Nanobody mutations against an NTF2 fold immunity protein

Target, an NTF2 fold immunity protein from Bacteroidota: MSKKETLVNPNPEIDGYISNAETAIKIAEAVWLPIYGEGIYNKKPFKAELKDSIWVVEGTVSPDKLGGAPYLRIQKKDGKILEVTHFQ

Starting nanobody, numbered sequentially along the chain: QVQLVESGGGLVQAGDSLRLSCAASGRTDGILRMGWFRQAPGKERERVASINVNTGRKDYADSVKGRFTISRDNAKRTLYLQMNTLKPEDTAVYYCAALDDHFQDYWGQGTQVTVSS

Nothing here is measured: all structures and effects on binding are computed predictions.

The first candidate mutates nanobody arginine 57 to lysine and leucine 99 to valine. The modelled interface is essentially unchanged, and the starting design is kept. Neither residue at 57 touches the target steadily, while the shorter Val99 retains target Leu66 but loses Lys43, apparently at little cost.

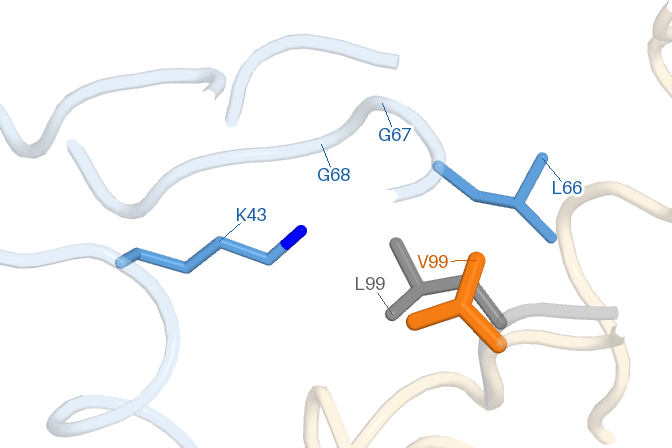
Leucine 99 (old side chain, gray) to valine (new, orange) near target Lys43 and Leu66 (blue). Only one of the repeated predictions is pictured each time, with dashes for its possible hydrogen bonds; only those that persist from model to model count as bonds in the text.

With leucine 99 to arginine and aspartate 101 to valine, the modelled interface deteriorates sharply. No reliable binding arrangement emerges. Asp101 only grazed target Tyr36, but Leu99 lay against target Lys43 and Leu66, where a positive charge may be unwelcome.

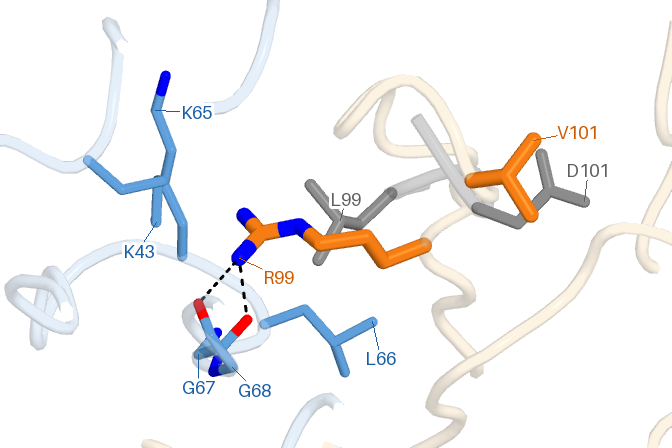
Leucine 99 to arginine and aspartate 101 to valine, with target Lys43 and Leu66.

Mutating alanine 98 to valine and phenylalanine 103 to tyrosine causes a large deterioration. Phe103, in CDR3, nestles among target Tyr36, Ile40, Lys43, Pro70 and His86. Tyr103 keeps these and hydrogen-bonds to His86 but loses target Gly68, while position 98 still only brushes target Leu66. These small shifts do not explain the result.

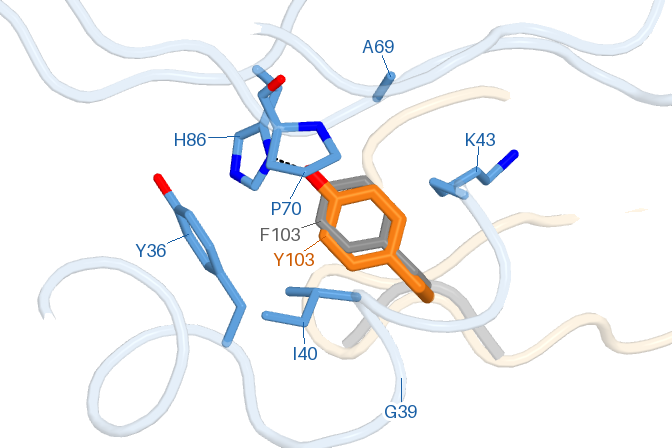
Phenylalanine 103 to tyrosine among target Tyr36, Ile40, Pro70 and His86.

Leucine 99 to isoleucine with aspartate 105 to alanine also makes the modelled interface much worse. The nanobody cannot be placed with confidence. Alanine cannot form Asp105's salt bridge to target Lys65, a plausible cause, although isoleucine's different branching may contribute.

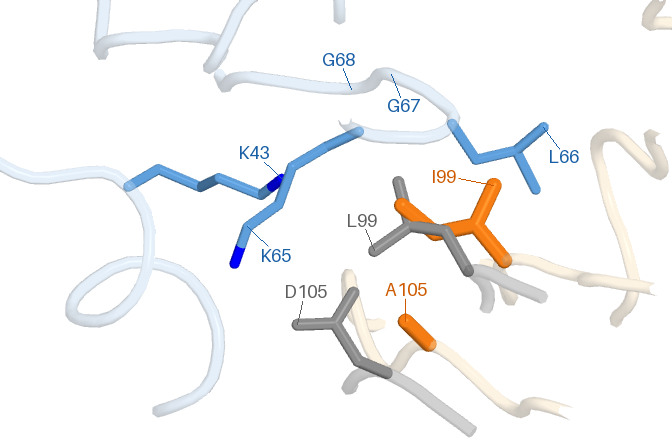
Leucine 99 to isoleucine and aspartate 105 to alanine, with target Lys65 and Leu66.

The next candidate mutates arginine 33 to asparagine and glutamine 104 to glutamate. The modelled interface improves, making this the best design so far. In CDR1, Arg33 rested on target Leu66 and Gly67; the compact Asn33 keeps Leu66, touches Gln88 and hydrogen-bonds to the Gly67 backbone. Position 104 remains peripheral, near target Gly39 and Asn42. Either mutation could be responsible, and both are carried forward.

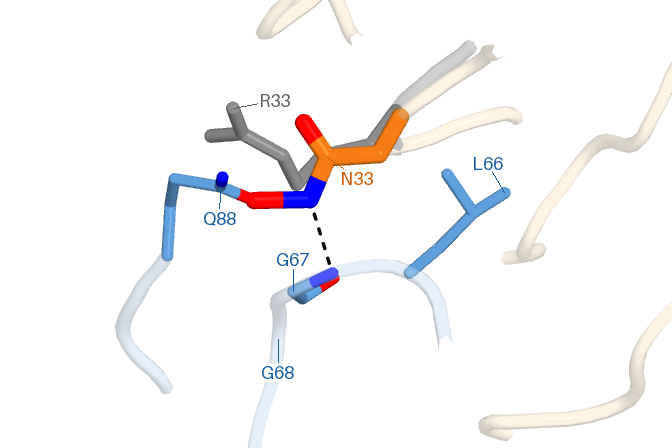
Arginine 33 to asparagine beside target Leu66, Gly67 and Gln88.

After asparagine 52 to isoleucine and glutamate 104 to aspartate, the modelled interface deteriorates greatly. Position 52, in CDR2, still meets target Gln88, and the shorter Asp104 loses only a glancing contact with target Glu38. The contacts offer no clear explanation.

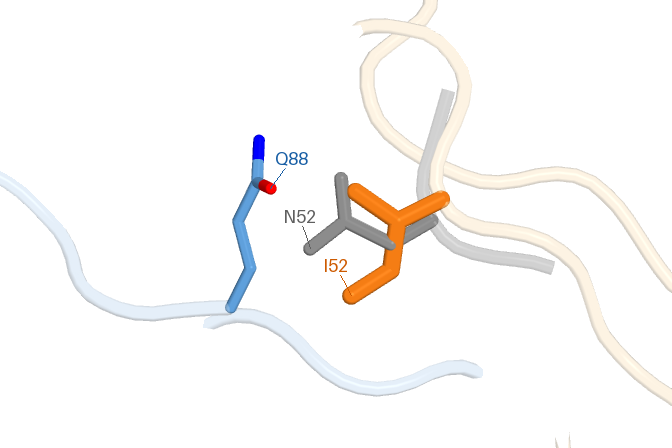
Asparagine 52 to isoleucine beside target Gln88.

Glycine 35 to tyrosine with glutamate 104 to asparagine brings a steep deterioration. Gly35 only skimmed target Leu66, whereas Tyr35 presses on it and bonds to the target Gly67 backbone. Nanobody Asn33 loses both of those contacts, and Asn104 has no stable partner. The bulky ring may displace a useful neighbour.

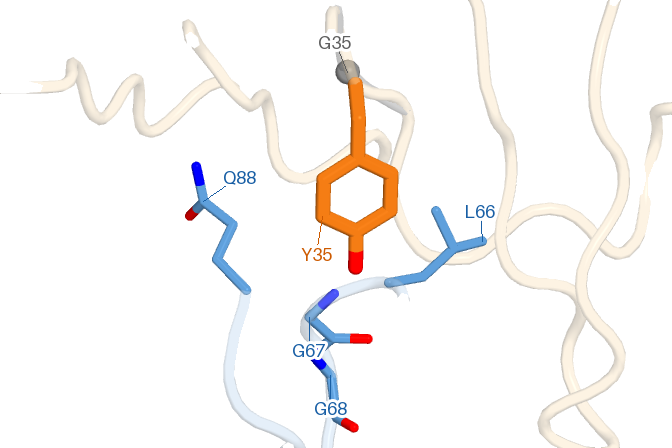
Glycine 35 to tyrosine near target Leu66 and Gly67, with the old binder laid onto the new pose.

Combining serine 50 to glycine with leucine 99 to arginine leaves the modelled interface far worse. No dependable complex is predicted. Ser50 had little contact with target Leu66, and the repeated setback with Arg99 suggests that a long cation fits poorly beside target Lys43.

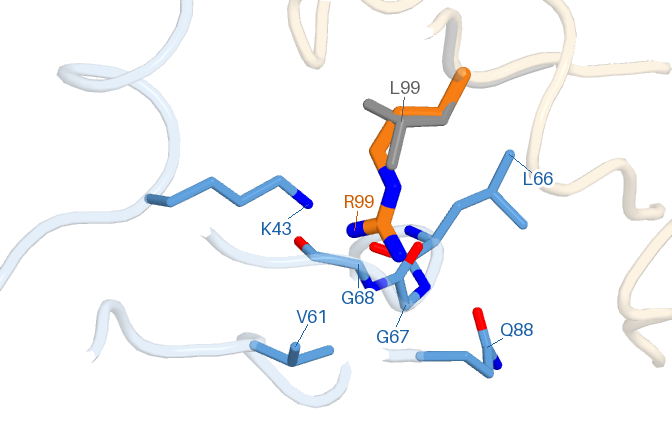
Leucine 99 to arginine near target Lys43 and Leu66, with the variant laid onto the earlier pose.

The candidate with leucine 32 to asparagine and aspartate 101 to glutamate shows a deterioration. Leu32 lay against target His86, which the smaller, polar Asn32 scarcely reaches. Position 101 still only grazes target Tyr36, so lost hydrophobic packing is the likelier cause.

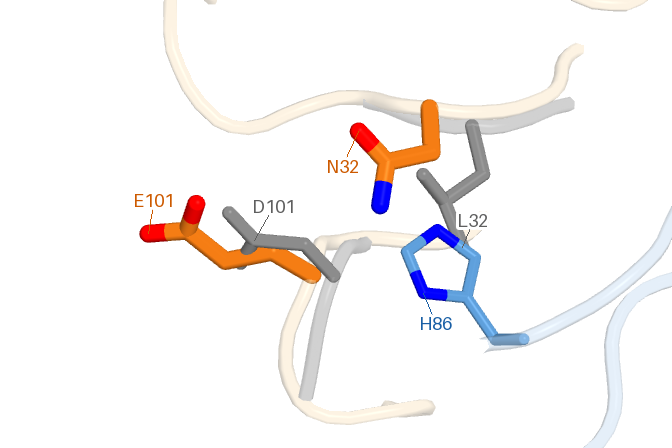
Leucine 32 to asparagine and aspartate 101 to glutamate, with target His86.

When asparagine 33 is mutated to aspartate and asparagine 52 to serine, the modelled interface deteriorates. Asp33 keeps the bond to target Gly67 but loses Gln88, which Ser52 still touches. Nanobody Asp105 also loses its salt bridge. That loss, or a charge beside hydrophobic target Leu66, could be responsible.

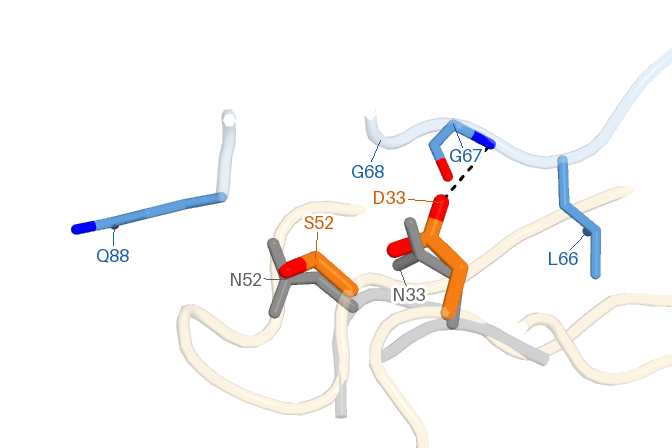
Asparagine 33 to aspartate and asparagine 52 to serine, with target Leu66, Gly67 and Gln88.

Aspartate 101 to asparagine with phenylalanine 103 to leucine produces a large deterioration. Position 101 remains marginal. Leu103 keeps only target Tyr36, Gly68 and Pro70, and loses the backbone hydrogen bond to target Asn42. Leucine seems too small to replace the flat ring, despite new polar contacts nearby.

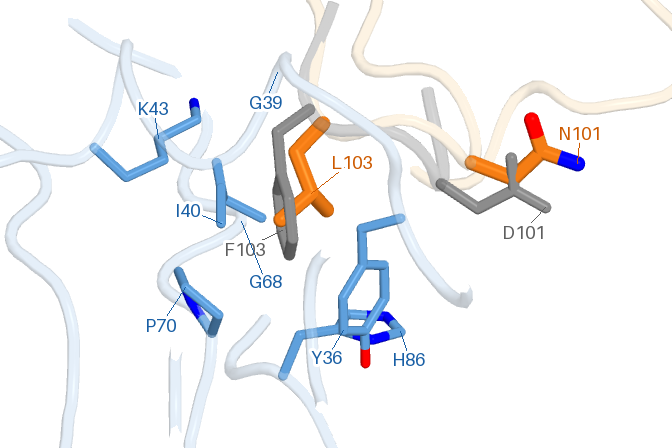
Phenylalanine 103 to leucine and aspartate 101 to asparagine, with target Tyr36, Ile40 and Pro70.

With glycine 35 to asparagine and alanine 98 to lysine, the modelled interface deteriorates severely. The resulting placement is uncertain. Both original residues are small and lie at the edge of target Leu66, where larger polar groups may lack room.

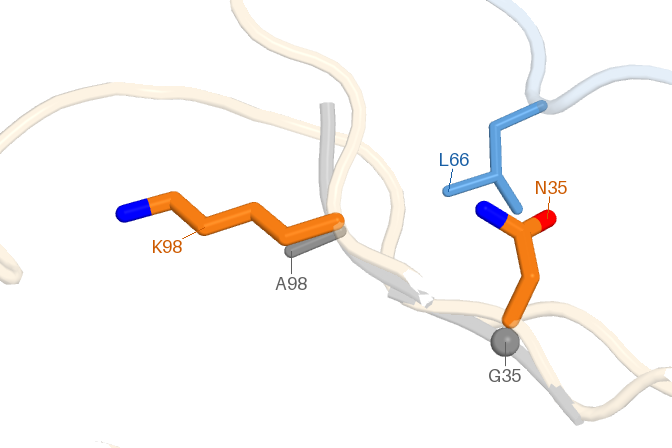
Glycine 35 to asparagine and alanine 98 to lysine near target Leu66, with the variant laid onto the earlier pose.

Mutating asparagine 33 to histidine and aspartate 101 to tyrosine worsens the modelled interface. Tyr101 gains packing against target Tyr36 and His86. His33 stays on target Leu66 but gives up the Gly67 hydrogen bond, and nanobody Asn52 loses target Gln88. The added rings may fit less well than the residues they replace.

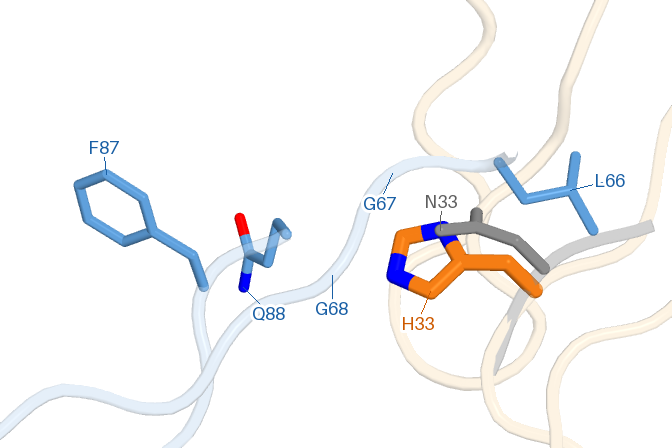
Asparagine 33 to histidine beside target Leu66, Gly67 and Gln88.

Another candidate mutates asparagine 33 to valine and asparagine 52 to arginine. The modelled interface improves, and both mutations enter the best design so far. Val33 keeps target Leu66, and both positions exchange target Gln88 for Phe87, which nanobody Leu32 now also contacts. The Gly67 hydrogen bond is lost, so it appears dispensable when nonpolar packing replaces it. The mutations' separate contributions are unknown.

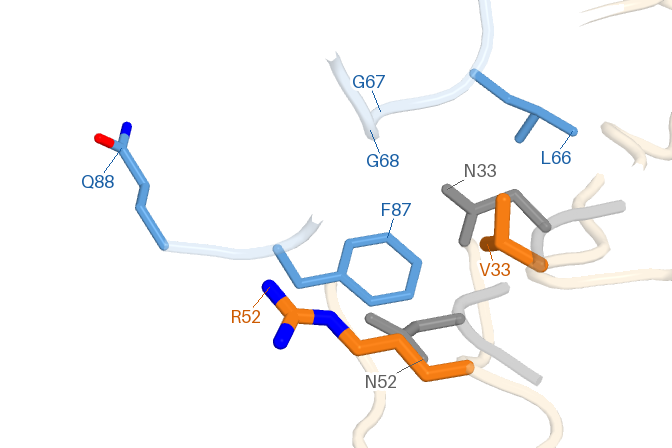
Asparagine 33 to valine and asparagine 52 to arginine, with target Leu66 and Phe87.

Histidine 102 to arginine with phenylalanine 103 to leucine leads to a deterioration. Arg102 keeps the contact with target Tyr36 and adds a bond to its backbone. Leu103, however, loses target Ile40, Lys43 and Asn42, and the packing on target Phe87 disappears, probably outweighing that gain.

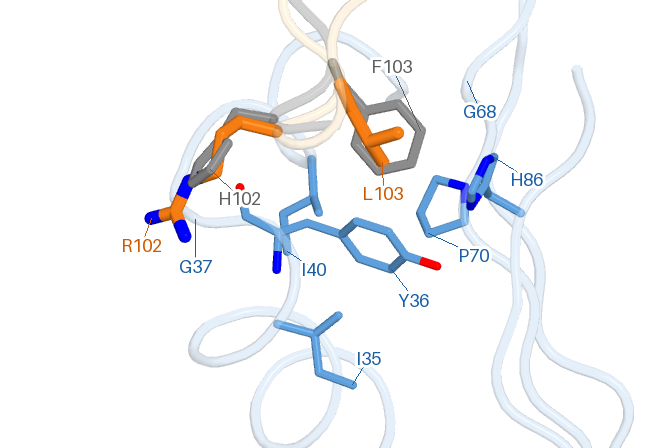
Phenylalanine 103 to leucine and histidine 102 to arginine, with target Tyr36, Ile40 and Pro70.

The modelled interface of the candidate with leucine 32 to glutamine and phenylalanine 103 to leucine deteriorates sharply. Gln32 trades packing on target His86 and Phe87 for hydrogen bonds to His86 and Gln88. Leu103 again loses target Lys43 and Asn42, and the Phe87 cluster dissolves. Polar bonds appear a poor substitute here.

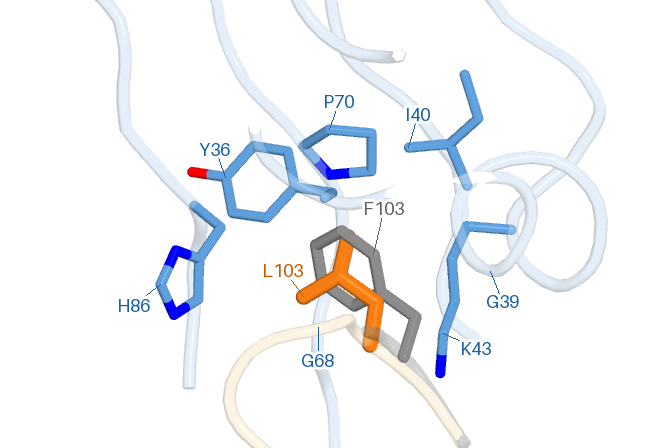
Phenylalanine 103 to leucine among target Tyr36, Ile40, Pro70 and His86.

Alanine 98 to glycine with phenylalanine 103 to threonine gives a large deterioration. No trustworthy docking is found. Ala98 hardly touched target Leu66, but glycine may loosen CDR3, and small, polar threonine is unlikely to fill the site between target Tyr36 and Pro70.

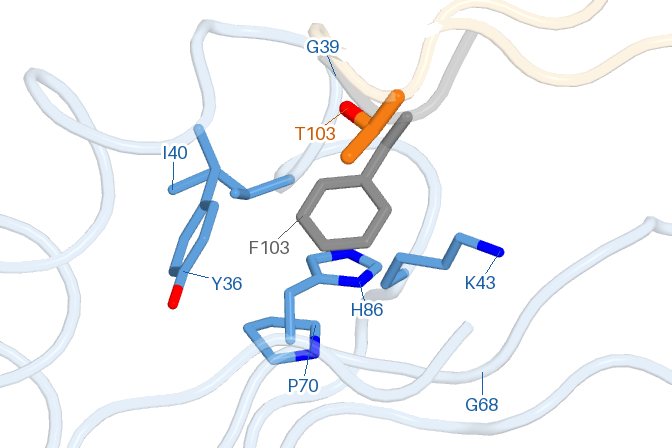
Phenylalanine 103 to threonine among target Tyr36, Ile40, Pro70 and His86.

The best design overall carries arginine 33 to valine, asparagine 52 to arginine and glutamine 104 to glutamate. Its modelled interface is confidently predicted and greatly improved over the start.

Final nanobody: QVQLVESGGGLVQAGDSLRLSCAASGRTDGILVMGWFRQAPGKERERVASIRVNTGRKDYADSVKGRFTISRDNAKRTLYLQMNTLKPEDTAVYYCAALDDHFEDYWGQGTQVTVSS

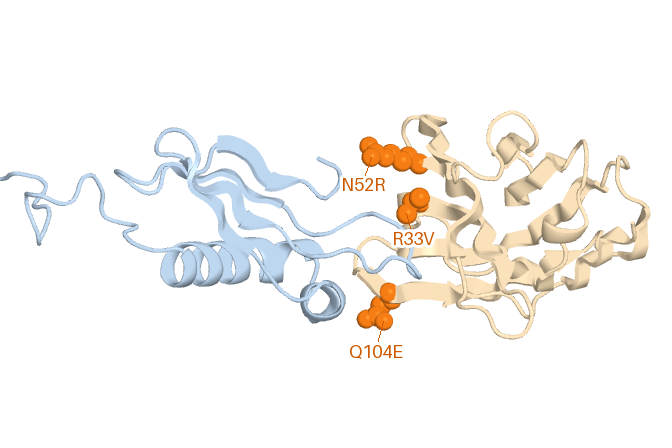
The final complex, with the target pale blue, the nanobody pale orange and side chains differing from the start as orange spheres.

For this target, the predictions favor phenylalanine at nanobody position 103, set among target Tyr36, Ile40, Lys43, Pro70 and His86, with His102 also against Tyr36. They favor nonpolar cover for target Leu66 from Val33, framework Phe37, Ala97 and Leu99, with valine tolerated at 99. Leu32, Val33 and the long side chain of Arg52 gather on target Phe87, and Asp105 pairs with target Lys65.

Because mutations come in pairs, individual preferences remain inferences. The predictions favor retaining Gly35, Ala98, Asp101 and Glu104 despite their slight contacts, and avoiding arginine at 99, polar residues at 32, aspartate or histidine at 33, and tyrosine or smaller side chains at 103. Extra hydrogen bonds do not appear to compensate for lost packing.